The surface this binder covers on small ribosomal subunit protein bS6, from a Chloroflexota bacterium, is a face of beta strands bordered by a loop, where hydrophobic side chains lie among charged ones. The binder is a nanobody (VHH) with three binding loops, CDR1, CDR2 and CDR3. Every structure and outcome here is computed, and nothing has been measured.

Target sequence: MAQGETEYEIMVVLHPDIVGEQVDERMAHLRGTLTQHGNDVTEVIDWGRRRLAYPIKQSYEGHYLIAHYDGGADARRDELEQSLLIDEQVLRHLIVRRDH

Starting nanobody: QVQLVESGGGLVQAGGSLRLSCAASERISSDYPMGWFRQAPGKEREFVAAILWSLGLTDYADSVKGRFTISRDNNKNTISLQMNSLKPEDTAVYYCAASSSLTGFLRADKYDHWGQGTQVTVSS

This is the structural model for those sequences.
Amino acid sequence: MAQGETEYEIMVVLHPDIVGEQVDERMAHLRGTLTQHGNDVTEVIDWGRRRLAYPIKQSYEGHYLIAHYDGGADARRDELEQSLLIDEQVLRHLIVRRDH
Amino acid sequence: QVQLVESGGGLVQAGGSLRLSCAASERISSDYPMGWFRQAPGKEREFVAAILWSLGLTDYADSVKGRFTISRDNNKNTISLQMNSLKPEDTAVYYCAASSSLTGFLRADKYDHWGQGTQVTVSS
């Protein structure tokens, strides 16, 4: 079945205090947030904890999650980004469209 | 068109250090990754390190983790690779690379711009 006319990748940098089971909860939350805003999630990847090249919001480490997803005609990218911006555990995010 | 120029390669004894630099002819957005790859004779080009400045992300191949450090100076349009505790296995041509998109930044086929490479030779 044809799915996902536009493919995306999102990287999310989480606060380093998120550890253990909290990481799994954040991965599920990211999948749910993407789905809630009209996207079909193909993969969520725990990239793990990294030292940052520079401090972000006074943190010197971050926990990176990556998701691959397909955006449908009714996907709401602005609402997705707003949801991430107001989340206090998200230090940063970046959405990239995959060009093919 | 962006041109990338590596410098700092050379011959060094095992256990030594080198610092590679890569200058870009034009500013590359901090939303796009820059990285280092290497190729030893008879082998495929392999990922060494990458930096995605806007997210503060750095990542390293397992074989170099703890020994190599990538950094970026956006004001000078340069990235650097500090290579410590060098081993003969690190001998390769090292390539600087940049992508115009953020998809699979560990993968060489996702990088659009490449330098000509600089030779690093580590003697035992």

Numbering runs sequentially along each chain, not by an antibody scheme. Swaps are always in the binder, and each variant is built from and compared with the best design so far.

The first variant, S54Q/L55W/L57I, alters CDR2. Binder S54 makes backbone hydrogen bonds with target Y54 and R92. Binder L55 lies against target M11, V13, R92, H93 and L94, and binder L57 against target M11, R50 and Y64. The variant ranks far lower, and the prediction cannot place it reliably. Tryptophan may overfill the leucine's site, but the swaps are not tested separately here.

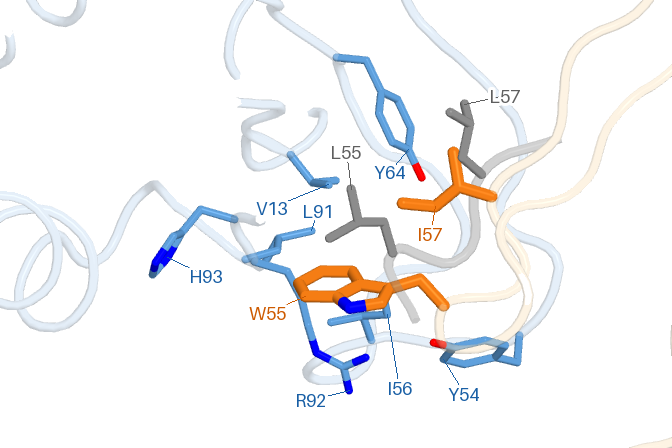
L55W/L57I laid onto the earlier pose, with old side chains gray, new ones orange, and target residues, including V13, Y64 and R92, blue. Here and below, any dashes link polar atoms that lie close in one sampled model; the text counts only contacts that most of the models share.

S54A/L55N/G56Y replaces the same serine and the first of those leucines, plus binder G56, whose backbone bonds to that of target A53. Predicted affinity falls. Binder Y56 keeps that bond and leans on target Y54, but binder A54 and N55 find no lasting partners, and binder W53 loses hold of target Y54. Polar asparagine probably suits the leucine's largely hydrophobic site poorly, though any of the swaps could contribute.

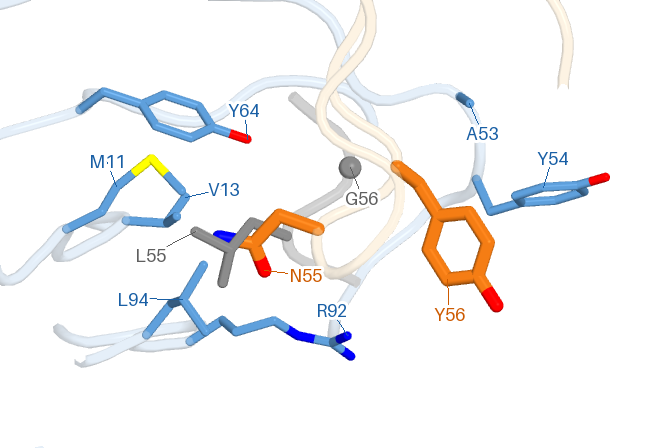
L55N/G56Y near target M11, V13, A53 and Y54.

In S54R/D59Y/T103Q, the serine changes along with binder D59, which forms a salt bridge with target R50, and binder T103, which grazes target E9. This variant comes out far behind in the prediction, with no dependable binding position. Losing the charge pair may matter, but there are no contacts to show it.

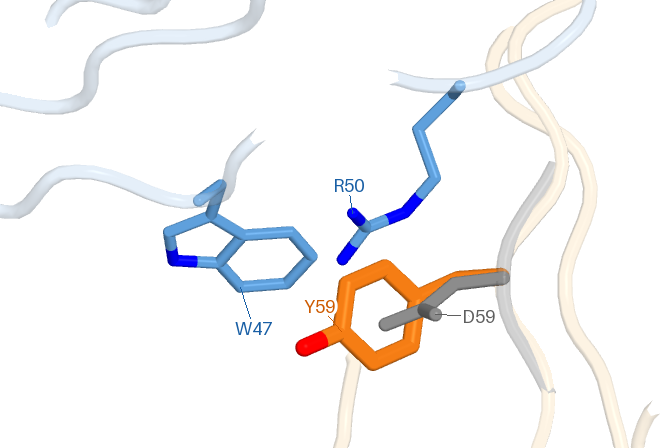
D59Y laid onto the earlier pose, beside target W47 and R50.

G104F puts an aromatic ring on a CDR3 glycine that has no lasting contact with the target. Predicted affinity rises, and the swap is carried forward. In this model the ring only brushes target W47, while binder T58 gains contact with target A53. A large nonpolar group could cover exposed strand surface, although these contacts alone hardly explain the gain.

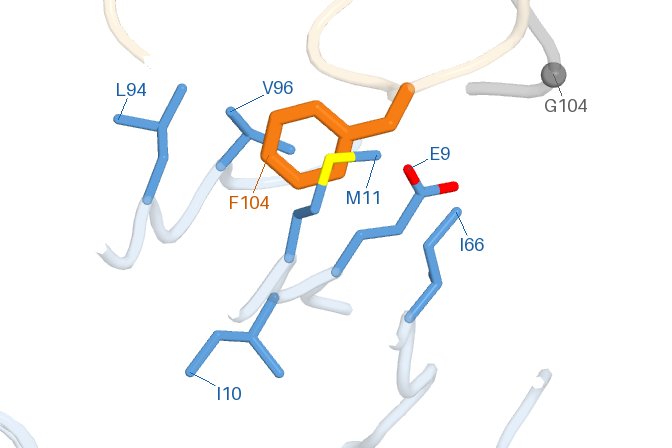
G104F near target E9, I10, M11 and I66, with the old binder laid onto the new pose.

G56A adds a methyl group to the CDR2 glycine whose backbone pairs with target A53. The variant ranks higher and becomes the best design so far. Alanine keeps the pairing, nestles against target L52 and Y54, and adds a backbone hydrogen bond with target Y64. Binder F104 now reaches target I66 and binder F105 reaches target E9, though some contacts lapse, including binder L57 with target R50. The methyl probably fills a small gap beside the target's loop.

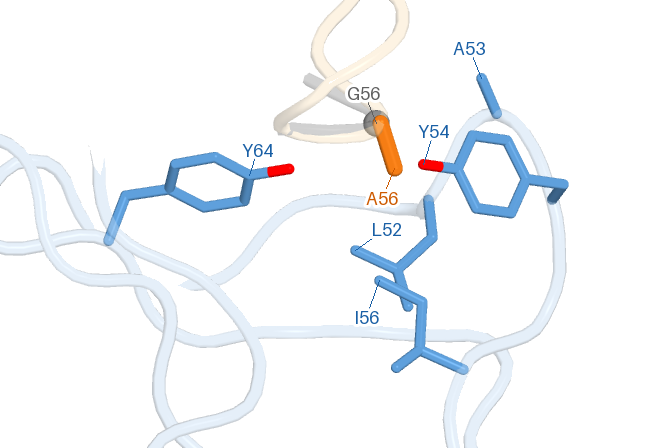
G56A among target L52, A53, Y54 and Y64.

W53Y changes the CDR2 residue that rests on target Y54 and makes a backbone hydrogen bond with it. Predicted affinity decreases. Tyrosine preserves both interactions, so the local contacts do not explain the drop. Farther away, binder F104 and F105 lose target I66 and E9 respectively, which may reflect a shift in how the binder sits.

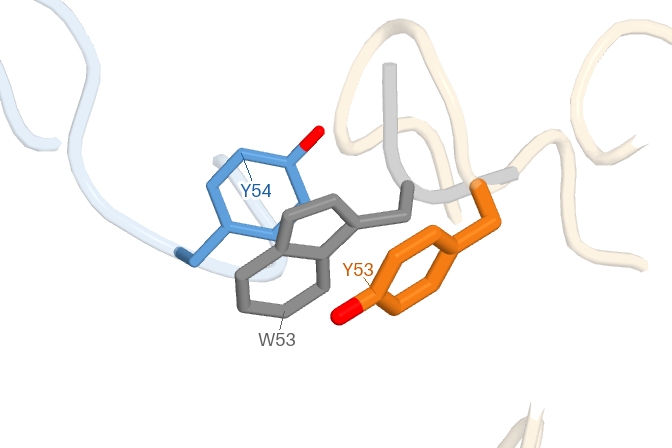
W53Y beside target Y54.

L57I moves the branch point of a side chain that now touches target W47 and Y64. It ranks far lower. Isoleucine retains only target Y64, the bond from binder A56 to that tyrosine disappears, and CDR3 loses contacts with target I66 and E9. Branching next to the backbone may disturb CDR2, even with size and hydrophobicity essentially unchanged.

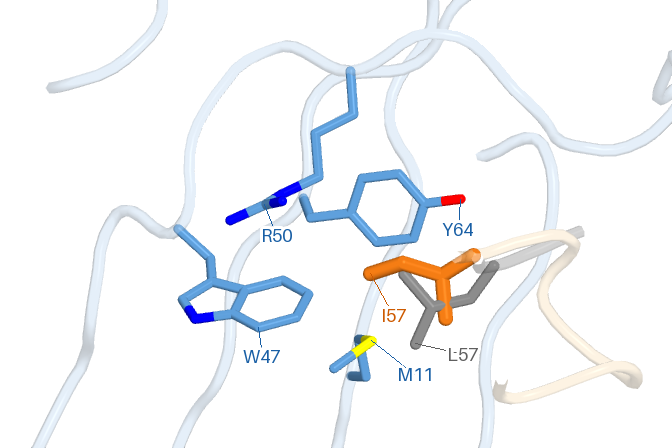
L57I with target M11, W47, R50 and Y64.

L102T places a small polar residue in CDR3, where leucine skims target I95 and V96. The variant comes out behind in the prediction. Threonine forms a hydrogen bond with target E9, but binder F104 loses its packing on target E9, I10 and M11. The new bond probably does not repay the loss around the ring.

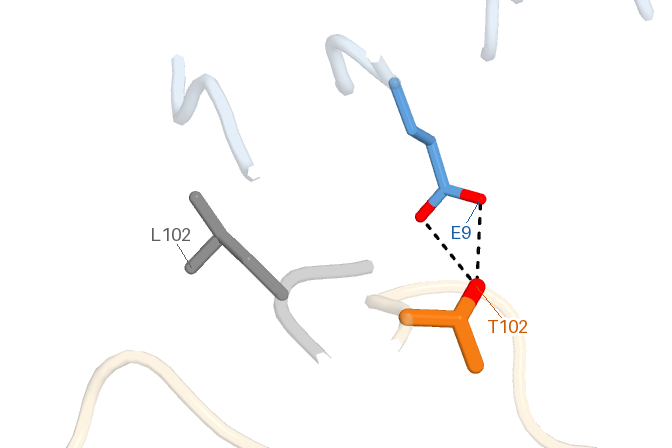
L102T near target E9, with the old binder laid onto the new pose.

F104G removes that ring, which in the best design so far spreads over target E9, I10, M11, I66 and V96. Predicted affinity falls. Glycine holds none of these contacts, and binder F105 also lets go of target E9. This reversal supports the idea that phenylalanine helps by covering the strands.

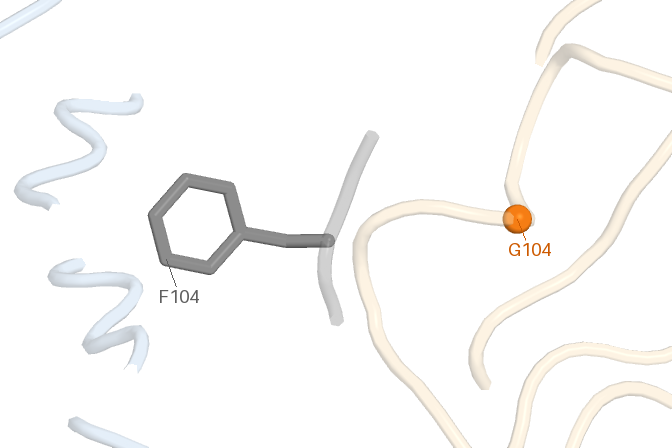
F104G, with the old binder laid onto the new pose and no target residue near enough to draw.

S54L makes a hydrophobic residue of the serine that has a backbone hydrogen bond with target R92. Predicted affinity decreases sharply. Leucine keeps that bond, adds one with target Y54 and touches target L94, yet binder F104 comes away from target E9, I10 and M11. The local gains may come at the price of seating CDR3 less well.

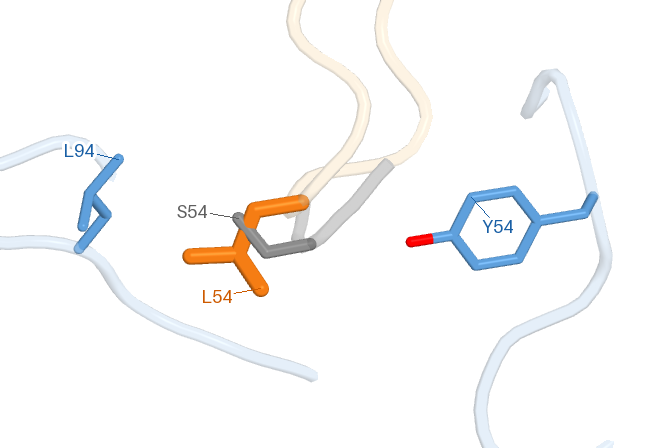
S54L beside target Y54 and L94.

F105R exchanges a CDR3 ring lying against target E9, W47 and I66 for a positive side chain. It ranks lower. Arginine still meets target W47 but sits near the positive target R50, and binder F104 loses target E9, I10 and I66. Charge repulsion and lost packing are both plausible causes.

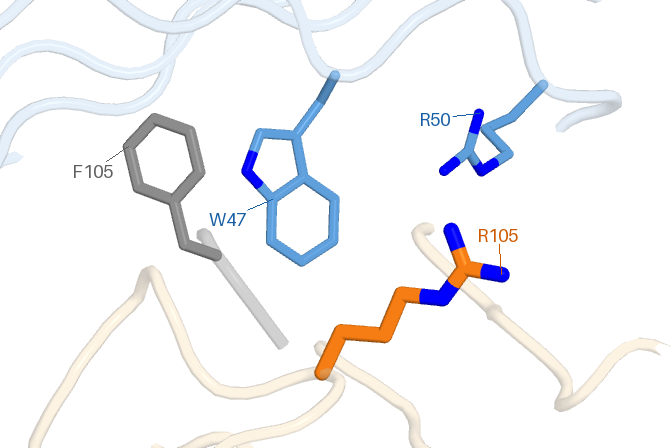
F105R near target W47 and R50, with the old binder laid onto the new pose.

W53Q/A56G/F104V shrinks three side chains: the tryptophan on target Y54, the alanine against target L52 and Y54, and the phenylalanine over the target's strands. The result is far behind in the prediction, and no reliable complex emerges. Thinning the packing of CDR2 and CDR3 together probably leaves too little to hold the binder in place.

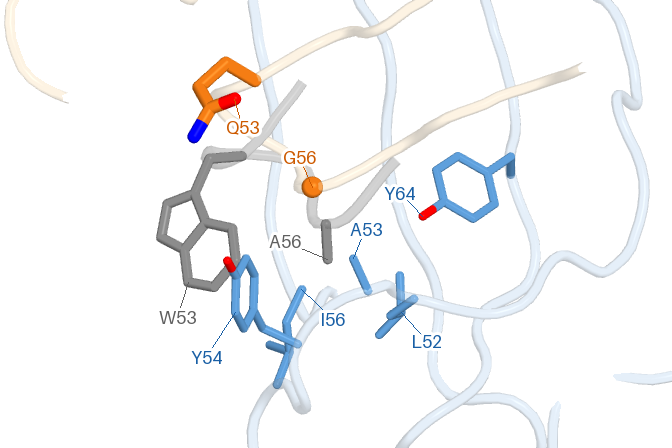
A56G/W53Q with target L52, A53, Y54 and Y64.

D31Y changes a CDR1 aspartate that rests against target L94. Predicted affinity falls. Tyrosine touches the same residue and no other contact changes, so the contacts offer no explanation.

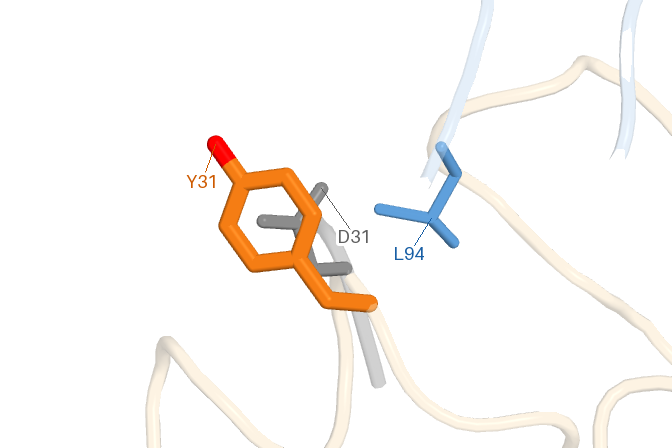
D31Y beside target L94.

W53Y/S54R/L102A replaces the tryptophan on target Y54, the serine bonded to target R92, and the leucine skimming target I95 and V96. The variant comes out ahead in the prediction, and all three swaps are carried forward. Binder Y53 keeps the tryptophan's interactions, and binder A102 just reaches target V96. Binder R54 gives up the serine's bond, instead bonding to the backbone of target H93 and lying along target L94. Arginine's long stem and polar tip seem suited to that strand, but no swap can take the credit alone. W53Y by itself ranks lower, and S54R also appears in a variant that ranks far lower, so context probably matters.

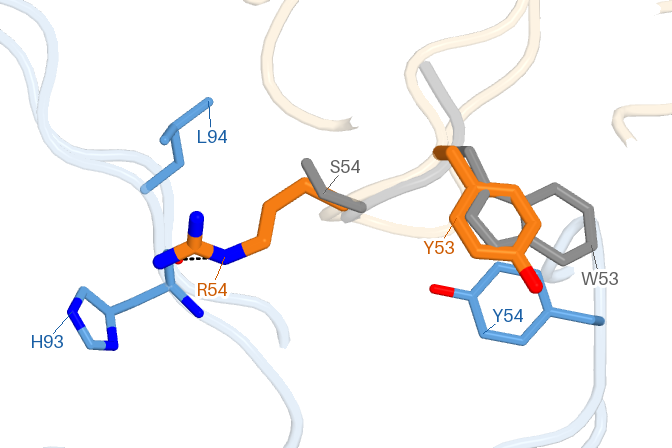
S54R/W53Y with target Y54, H93 and L94.

D31F/A56I/F105K involves all three loops. The aspartate touches target L94, the alanine fits against target L52, A53 and Y54, and the phenylalanine meets target E9, W47 and I66. Predicted affinity falls steeply, and the binder's placement becomes uncertain. Isoleucine may crowd the target's loop and lysine may be repelled by target R50, but neither effect is isolated.

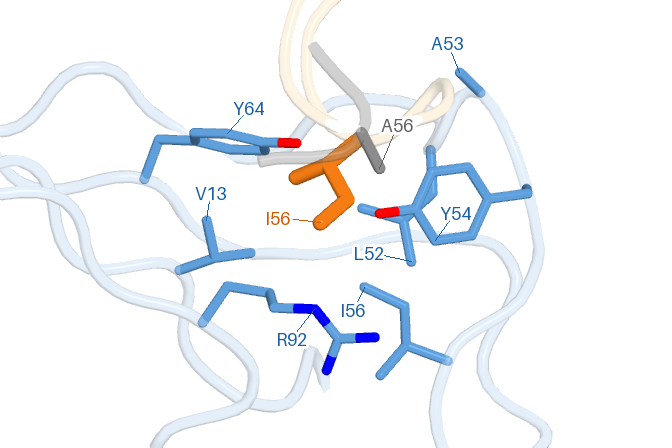
A56I laid onto the earlier pose, among target L52, A53, Y54 and Y64.

A102R puts a long, charged side chain where alanine grazes target V96. This variant ranks lower. Arginine makes fuller contact with that valine, while binder F105 loses target E9. As with threonine here, the cost may lie in unsettling a neighbouring ring.

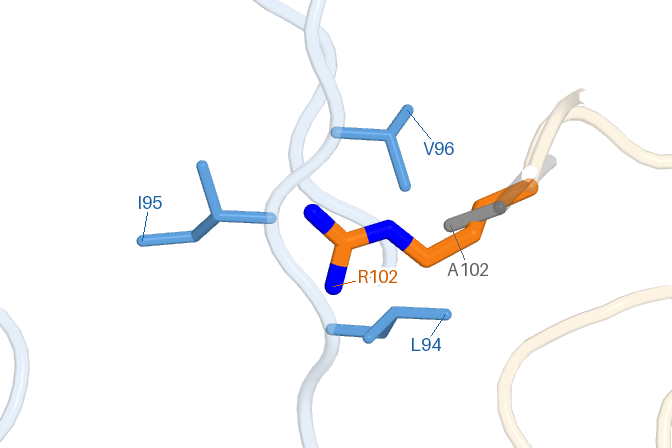
A102R beside target L94, I95 and V96.

L52F/L57F/A102V enlarges three hydrophobic residues. Binder L52 and A102 lightly touch target L94 and V96 respectively, and binder L57 sits against target M11, W47 and Y64. Predicted affinity decreases greatly. Both light contacts become firmer, and binder F57 trades target M11 for target R50. However, binder R54 and L55 lose their interactions with target H93, and binder D31 leaves target L94. The combined bulk may shift the binder along that strand.

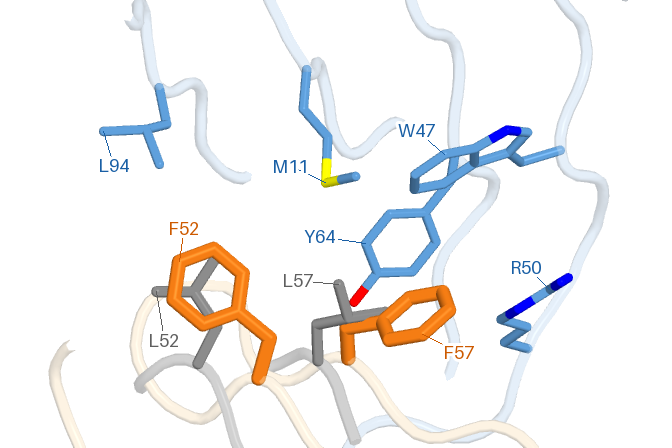
L57F/L52F with target M11, W47, R50, Y64 and L94.

A56D introduces a negative charge at the alanine tucked against target L52, A53 and Y54. It ranks far lower, and the prediction yields no trustworthy arrangement of the two proteins. Probably the carboxylate would have to shed water in a snug, mostly nonpolar spot without adequate compensation.

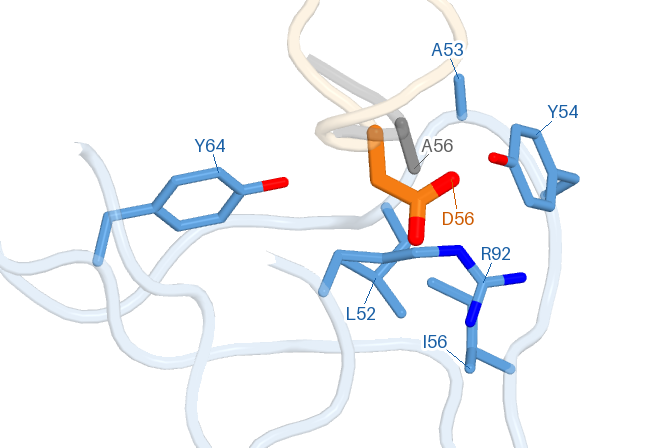
A56D laid onto the earlier pose, among target L52, A53, Y54 and Y64.

A102P constrains the backbone at the alanine that brushes target V96. Predicted affinity is essentially unchanged, and alanine stays. Proline makes the same glancing contact, which suggests that a compact nonpolar residue is enough here.

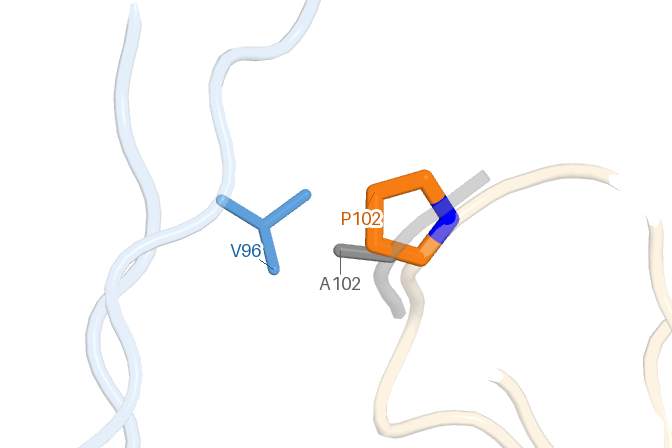
A102P beside target V96.

The best design overall carries W53Y/S54R/G56A/L102A/G104F. It ranks far higher than the starting nanobody, and its interface is predicted with confidence.

Final sequence: QVQLVESGGGLVQAGGSLRLSCAASERISSDYPMGWFRQAPGKEREFVAAILYRLALTDYADSVKGRFTISRDNNKNTISLQMNSLKPEDTAVYYCAASSSATFFLRADKYDHWGQGTQVTVSS

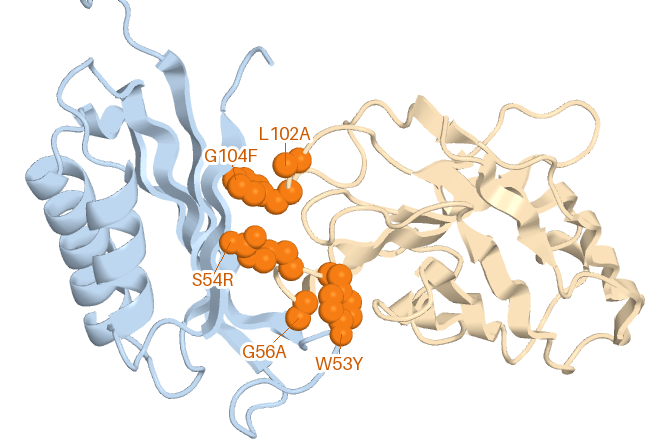
The whole final complex, with the target pale blue, the binder pale orange, and side chains that differ from the start as orange spheres.

The predictions favor a binder that fits CDR2 closely between the target's loop and strands. That means leucine at binder position 55, against target M11, V13 and R92 through L94, and leucine at 57, against target M11, W47 and Y64. Between them, alanine at 56 adds a little packing while its backbone pairs with target A53. An aromatic residue at binder position 53 covers target Y54, and arginine at 54 reaches the backbone of target H93, though tyrosine and arginine there are favored only as tested together with alanine at 102. In CDR3, the predictions favor phenylalanines at 104 and 105 to cover the strands around target E9, M11, W47 and I66, with compact alanine or proline at binder position 102.

The swaps they disfavor bring aspartate to binder position 56, isoleucine to 57, leucine to 54, tyrosine to 31, or a positive charge to 105, near target R50. More broadly, a new local contact tends not to raise predicted affinity when the CDR3 rings lose their packing in exchange.